# Mutational analysis of a helical minibinder against an HMA domain-containing protein

The target was an HMA domain-containing protein from Crocinitomicaceae.

Target sequence: MLKPKFRAILLLVFLFATTISFGQEKAPLKQFEYNISLNKLKTEAQAEQIKDAVSLLPGVKDCELILIEYNLHFECSNHDMTANQVMDKVKTVILQNGSEIVKIKRTEINE

Starting minibinder, the first baseline: QAPPMSPGALAAIVESVLRRLERLENMPDEAALEIVKRLYEIMRKVALQGYPPAQFVKSKLARKKQELKSKIRSQ

Co-folded model of the target and the binder:
């Protein structure tokens, strides 16, 4: 058993921590919109495979790949993946499915 | 779907989707967005069967979907 002084200190730290958590607003998550222009994209099946694989990456939302526009679109927060991690993982998926990146546009979504 | 749908059935689905898309004009943006999402999923599946008009309609629906999302976020 802890001495009474140590119990009181631990209770104060715990109460302080819980009070901070309840009264503290989290910093807003930053969301980014990615529009990636692709090359060597030929079939709806190929496009679907890329879209499905990108959709599985951490924090990816609203992932669409429009074949006739050669455009991969998705949203992702900077808490789930850094920008470098996003580009590394997405580039890998694209290359593994026979496509390649031509241009990347990354835009912060203001909410 | 398996088995594949006939070209006539695919054309009818595409025409139905286009008609519903035209009827969104006086609808609240949030309701219109939900309908566009459903129509997009229908066209995505039809396009996977290799029916080229569905690829075009899928693109139109994707553009409309993003337009509505942006409009709602700006309110």
């Amino acid at each position: 058993m802890l001495k009474p002084k140590f119990r009181a200190i631990l209770l104060l730290v715990f109460l302080f921590a819980t009070t901070i958590s309840f009264g503290q607003e989290k910093a807003p998550l930053k969301q980014f919109e990615y529009n990636i222009s692709l090359n060597k994209l030929k079939t709806e099946a190929q496009a679907e495979q890329i879209k499905d694989a990108v959709s599985l990456l951490p924090g990816v939302k609203d992932c669409e790949l429009i074949l006739i526009e050669y455009n991969l679109h998705f949203e992702c927060s900077n808490h789930d993946m850094t920008a470098n991690q996003v580009m590394d993982k997405v580039k890998t998926v694209i290359l593994q499915n026979g496509s390649e990146i031509v241009k990347i546009k990354r835009t912060e979504i203001n909410e | 779907q398996a088995p594949p749908m006939s070209p006539g059935a695919l054309a009818a689905i595409v025409e139905s989707v286009l008609r519903r898309l035209e009827r969104l004009e006086n609808m609240p943006d949030e309701a219109a967005l939900e309908i566009v999402k459903r129509l997009y999923e229908i066209m995505r599946k039809v396009a996977l069967q290799g029916y080229p008009p569905a690829q075009f309609v899928k693109s139109k629906l994707a553009r409309k979907k993003q337009e509505l999302k942006s409009k709602i976020r700006s309110q």

All structures and all effects of mutation reported here were computed, not measured by experiment.

## Helix 3 and its neighbor, helix 2

The first mutant carried arginine in place of Lys60, a helix 3 residue of the binder with no steady target contact. It was about as good a predicted binder as the baseline, which was kept. Arg60 also made no steady contact, and binder Tyr40 no longer packed against target Glu64. Exchanging one positive side chain for another away from the interface probably changed little.

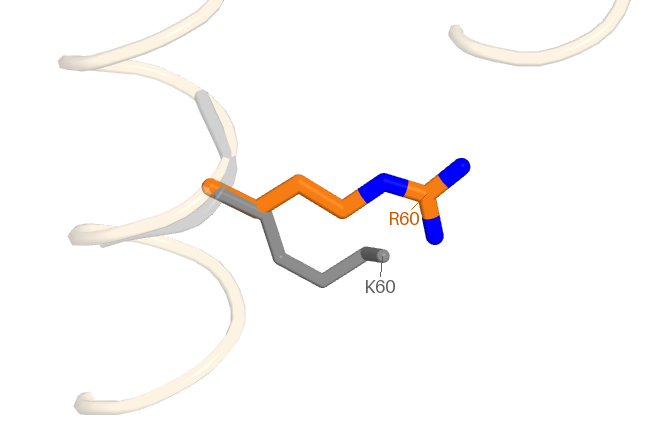
Arginine in place of Lys60, with the old side chain in gray and the new one in orange; target residues are colored blue in these close-ups, but none lay near enough to be drawn here. Each close-up shows one of several predicted models, with close polar atoms joined by dashes; some don't hold up in repeat predictions, and the text doesn't count them.

The second mutant combined four mutations: methionine in place of Leu48 on helix 2, and isoleucine in place of Ala62, arginine in place of Lys65 and alanine in place of Arg73 on helix 3. Leu48 had packed against target Glu44 and Glu48, and Ala62 against target Ile66. Lys65 had formed a salt bridge with target Glu64, and Arg73 one with target Glu75 while also packing on target Ile109. The mutant was a poorer predicted binder, and the baseline stood. Its modelled placement was too uncertain to assign new contacts. Uncharged Ala73 could not have kept the salt bridge to Glu75, a plausible part of the loss, though the four effects cannot be separated.

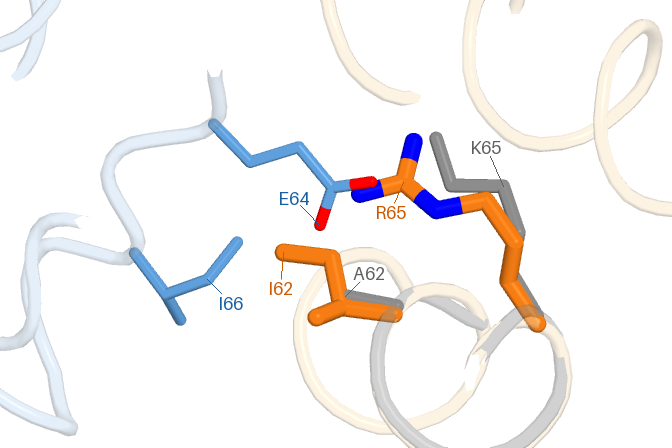
Arginine in place of Lys65 and isoleucine in place of Ala62, laid onto the baseline's pose, with target Glu64 and Ile66.

Next came serine in place of Ala47, a small helix 2 residue that had packed against target Glu44. This mutant was predicted to bind more weakly and was not carried forward. No reliable pose was obtained, and the contacts do not explain the result.

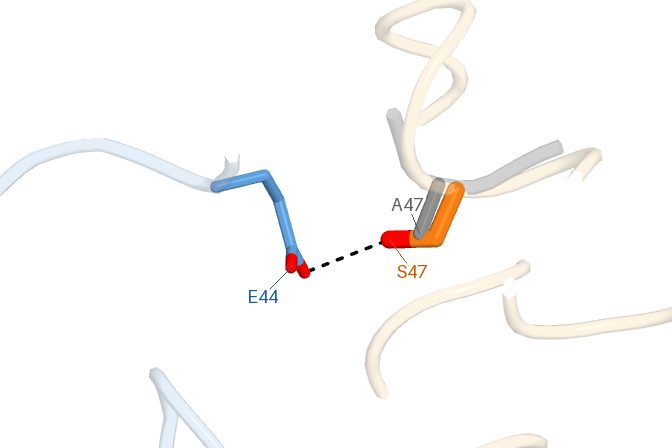
Serine in place of Ala47, with target Glu44.

The fourth mutant had valine in place of Ser59 on helix 3, where the serine had packed against target Ile68 and hydrogen-bonded to target Glu69. It proved a poorer predicted binder, so the baseline was unchanged. The new contacts could not be read with confidence. Valine's side chain cannot hydrogen-bond, so losing the link to Glu69 may have cost more than the added greasy surface returned.

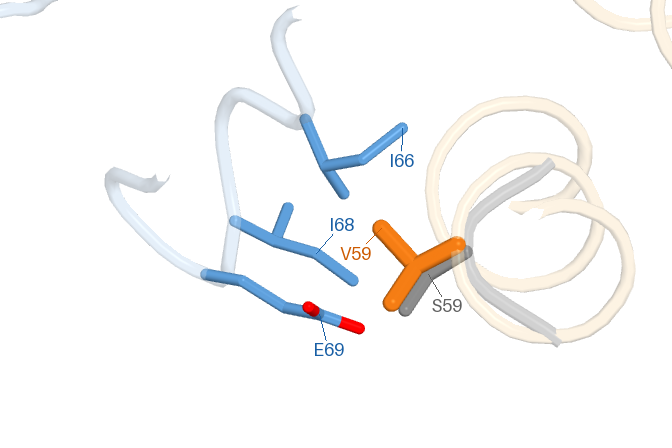
Valine in place of Ser59, laid onto the baseline's pose, with target Ile66, Ile68 and Glu69.

## The charged rim

Four mutations were then made together: alanine in place of Arg44 on helix 2, and alanine in place of Ser59, histidine in place of Lys65 and lysine in place of Arg73 on helix 3. Arg44 had packed on and salt-bridged target Glu48, although it also lay close to the like-charged target Lys51. The roles of the other three were as already described. The mutant was predicted to bind more weakly, and the baseline remained. Its pose was unreliable. Ala44 could not pair with Glu48, which may have contributed, but no single mutation can be blamed.

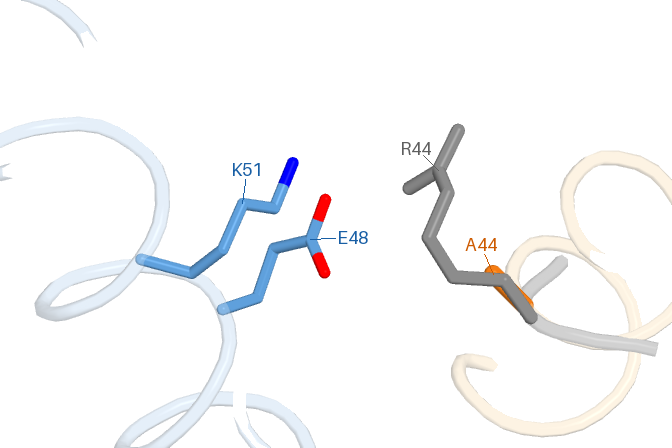
Alanine in place of Arg44, laid onto the baseline's pose, with target Glu48 and Lys51.

The sixth mutant placed glutamine at Lys58 of helix 3. The lysine had formed a salt bridge with target Glu44 and packed against target Ile66. The result was a poorer predicted binder, and Lys58 was retained. Although the new contacts were unclear, glutamine is neutral and cannot form that salt bridge, a likely reason for the decline.

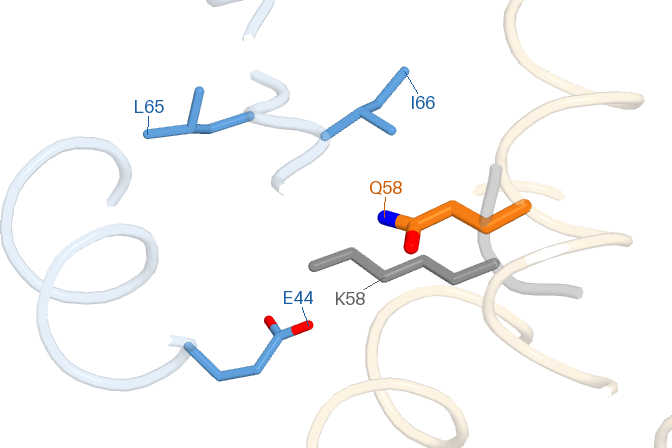
Glutamine in place of Lys58, with target Glu44, Leu65 and Ile66.

## The Phe56, Ser59 and Gln66 face

Another mutant combined valine in place of Met27, leucine in place of Phe56, arginine in place of Ser59 and arginine in place of Gln66. Met27 sat in a loop without steady target contact. On helix 3, Phe56 had packed against target Ile68, Ser59 had touched Ile68 and Glu69, and Gln66 had hydrogen-bonded to target Glu64 and His73 while packing on His73. This mutant was a poorer predicted binder and was set aside. No dependable pose emerged. Leucine lacks phenylalanine's aromatic ring and may have covered Ile68 less well, but the mutations were not tested separately.

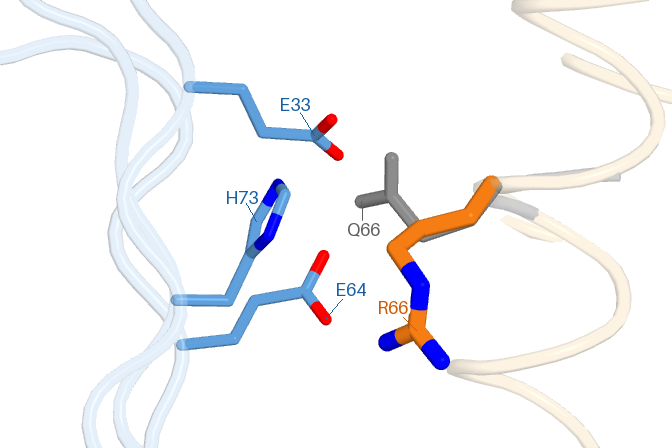
Arginine in place of Gln66, laid onto the baseline's pose, with target Glu33, Glu64 and His73.

Tryptophan in place of Ser59 was tested alone, at the same contacts with target Ile68 and Glu69. The mutant was predicted to bind more weakly, leaving the baseline as it was. Its placement was uncertain; tryptophan is far larger than serine and may have been hard to accommodate there.

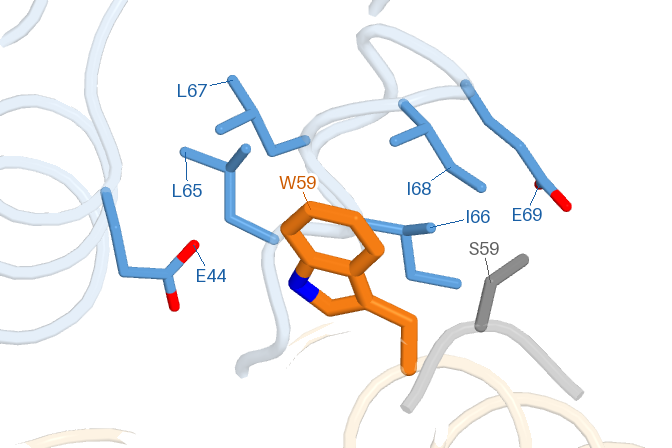
Tryptophan in place of Ser59, with target Glu44, Leu65, Ile66, Leu67, Ile68 and Glu69.

The ninth mutant joined alanine in place of Glu15 on helix 1, glutamate in place of Ala31 on helix 2, and serine in place of Pro52 and arginine in place of Lys58 on helix 3. Only Lys58 had a steady target contact, through Glu44 and Ile66. The combination was a poorer predicted binder, and the baseline was kept. Its pose could not be trusted. Arginine preserves lysine's positive charge, so charge loss at position 58 does not explain the result, and neither do the known contacts.

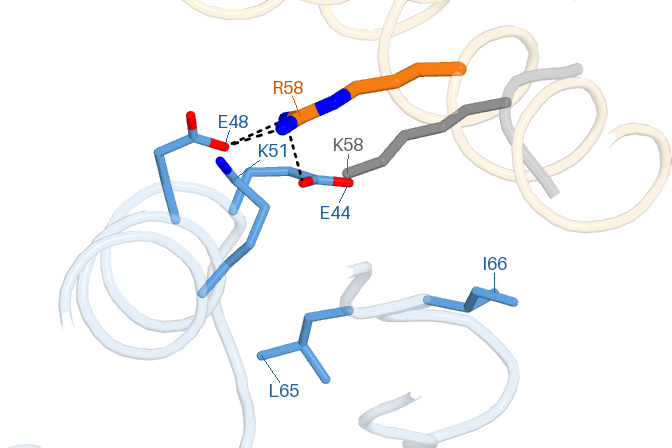
Arginine in place of Lys58, with target Glu44, Glu48, Lys51, Leu65 and Ile66.

## The Glu64 and His73 patch

The tenth mutant carried isoleucine in place of Ala47, glutamate in place of Ala62, histidine in place of Lys65 and methionine in place of Gln66. The original residues had met target Glu44, Ile66, Glu64, and both Glu64 and His73, respectively. It was predicted to bind more weakly, so none of these mutations was adopted. New contacts remained unresolved. Glu62 added negative charge near the target's acidic Glu64, and repulsion may have contributed.

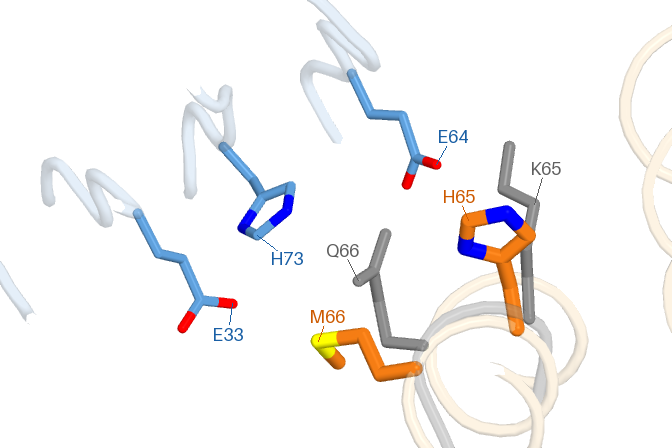
Methionine in place of Gln66 and histidine in place of Lys65, laid onto the baseline's pose, with target Glu33, Glu64 and His73.

The next mutant combined valine in place of Ser59, serine in place of Ala62, arginine in place of Gln66 and alanine in place of Ser70, all on helix 3. Ser59 had touched target Ile68 and Glu69, Ala62 target Ile66, and Gln66 target Glu64 and His73; Ser70 had no steady target contact. This was a better predicted binder and became the new baseline. Val59 packed against Ile68 and Glu69, Ser62 hydrogen-bonded to Glu64, and Arg66 salt-bridged Glu64 while packing on His73. Binder Gln55 gained a hydrogen bond to target Glu44, whereas Tyr40 and Lys58 lost their packing on Ile66. The new charge pairing at Arg66 probably helped, but the gain belongs to the combination; Val59 alone had fared worse.

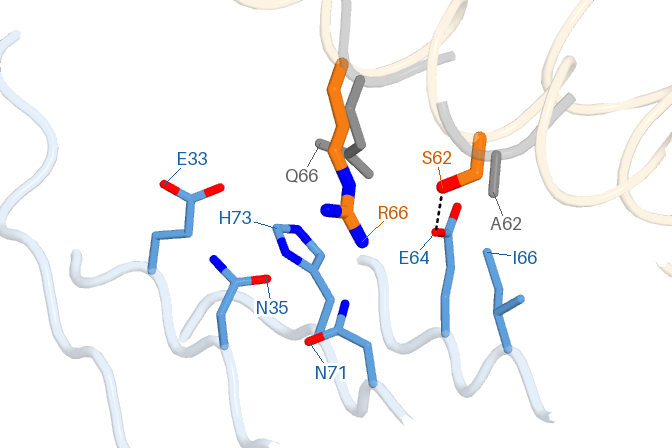
Arginine in place of Gln66 and serine in place of Ala62, with target Glu33, Asn35, Glu64, Ile66, Asn71 and His73.

## Helices 1 and 2 around the updated helix 3

Against this baseline, one mutant had isoleucine in place of Leu48, tyrosine in place of Phe56, valine in place of Ser62 and serine in place of Lys65. The replaced residues had contacted target Glu44 and Glu48, Ile68, Glu64, and Glu64 again, respectively. It was a much poorer predicted binder, and the baseline held. No clear pose was available. Neutral Ser65 could not replace lysine's salt bridge, one probable cost among four untested separately.

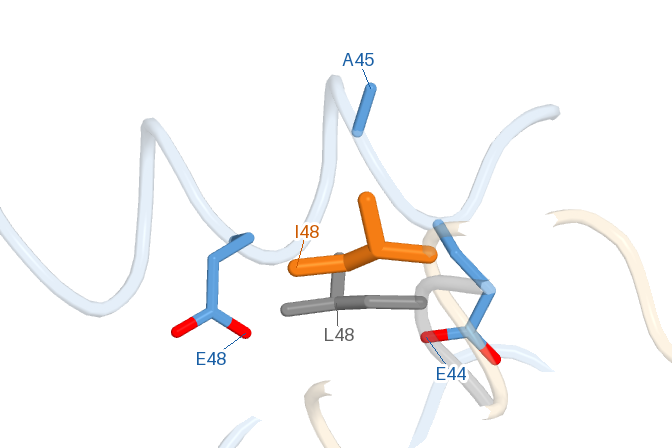
Isoleucine in place of Leu48, with target Glu44, Ala45 and Glu48.

Glutamine in place of Arg20 altered helix 1, at a position without steady target contact. The mutant was predicted to bind more tightly and became the baseline. Gln20 made no steady target contact either, so the contacts do not account for the improvement.

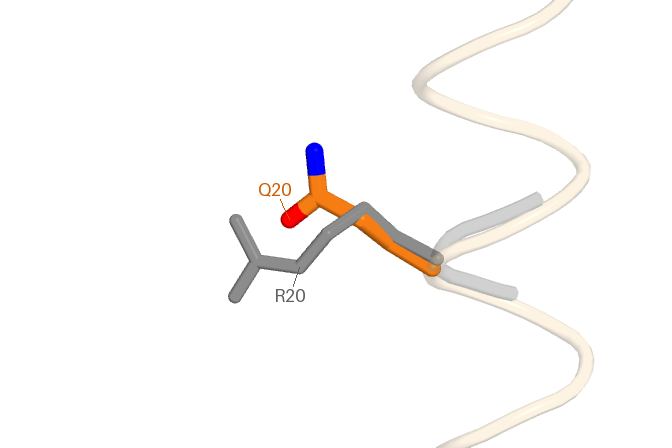
Glutamine in place of Arg20, with no target residue near enough to be drawn.

The fourteenth mutant combined methionine in place of Leu48, isoleucine in place of Lys65, lysine in place of Arg66 and glutamine in place of Arg73. In the baseline, Leu48 packed on target Glu44 and Glu48, Lys65 salt-bridged target Asp62 and Glu64, Arg66 engaged Glu64 and His73, and Arg73 engaged Glu75 and Ile109. Predicted binding was far weaker, and the baseline survived. The pose was not dependable. Two positive charges facing acidic residues had been removed, a likely contributor, though not an isolated one.

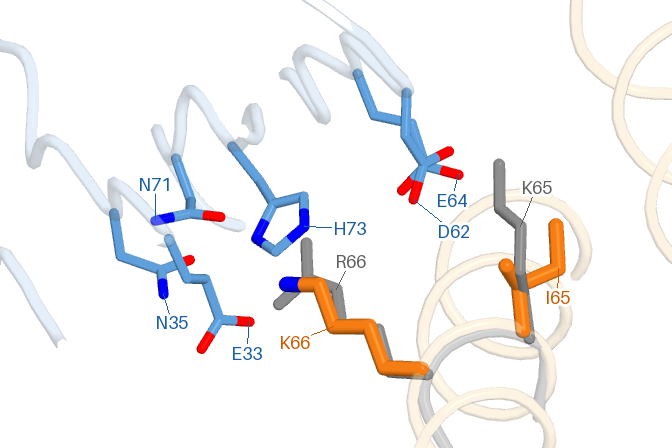
Lysine in place of Arg66 and isoleucine in place of Lys65, laid onto the baseline's pose, with target Glu33, Asn35, Asp62, Glu64, Asn71 and His73.

Serine in place of Ala47 was then tried again, now in the updated baseline, where the alanine made only slight contact with target Glu44. This time the mutant was a better predicted binder and was carried forward. Ser47 hydrogen-bonded to Glu44, Val59 gained packing on target Ile66, and Arg66 gained a hydrogen bond to target His73. Serine's polarity suits glutamate, but why the same mutation failed earlier is not explained by the contacts.

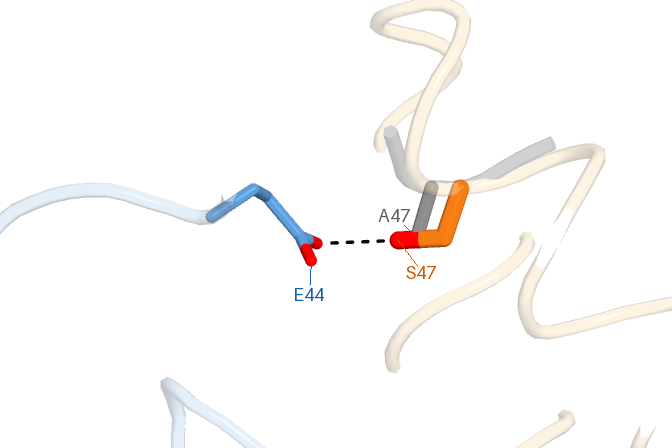
Serine in place of Ala47 in the updated baseline, with target Glu44.

## The Arg73 end of helix 3

The last mutant had asparagine in place of Arg73, which had salt-bridged target Glu75 and Glu111 and packed on Ile109 and Glu111. It was a much poorer predicted binder, and the baseline was retained. Asn73 kept no steady target contact. Being shorter and neutral, it probably could not replace arginine's reach or charge.

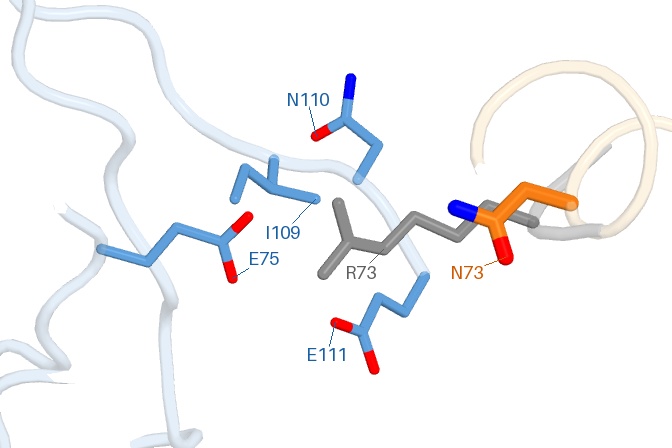
Asparagine in place of Arg73, with target Glu75, Ile109, Asn110 and Glu111.

The best design was therefore the baseline carrying Gln20, Ser47, Val59, Ser62, Arg66 and Ala70, a far better predicted binder than the starting one.

Final sequence: QAPPMSPGALAAIVESVLRQLERLENMPDEAALEIVKRLYEIMRKVSLQGYPPAQFVKVKLSRKKRELKAKIRSQ

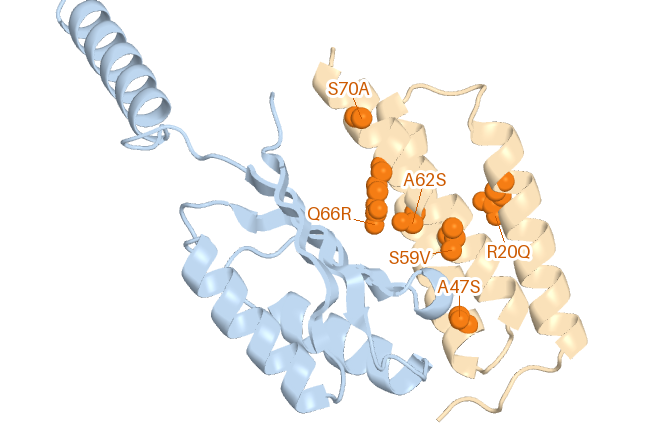
The whole final complex, with the target in pale blue, the binder in pale orange and the side chains that differ from the start as orange spheres.

## What this target surface favored

The predictions favored a positively charged binder face against the target's acidic residues. Arg73 had the clearest support: asparagine alone was far worse, and alanine, lysine and glutamine appeared only in losing combinations. Lys58 was also supported, since neutral glutamine alone was worse. Lys65 and Arg44 fit the same pattern, but were replaced only in groups. Arg63 and Lys69, which paired with acidic target residues, were never varied.

Arg66 suited Glu64 and His73 in the final design, although arginine there had also appeared in a losing group. Position 62 favored small, polar serine, while isoleucine, valine and glutamate all occurred in losing combinations. Leu48 and Phe56 supplied packing, and no group that replaced them did well. Positions 47 and 59 depended on context: serine and valine, respectively, lost when first tried alone, yet both belonged to the best design. Tryptophan at position 59 was unfavorable.

For this surface, the predictions therefore favored keeping long, positive side chains opposite the acidic residues, avoiding neutral replacements at positions 58 and 73, and retesting small changes after their surroundings change.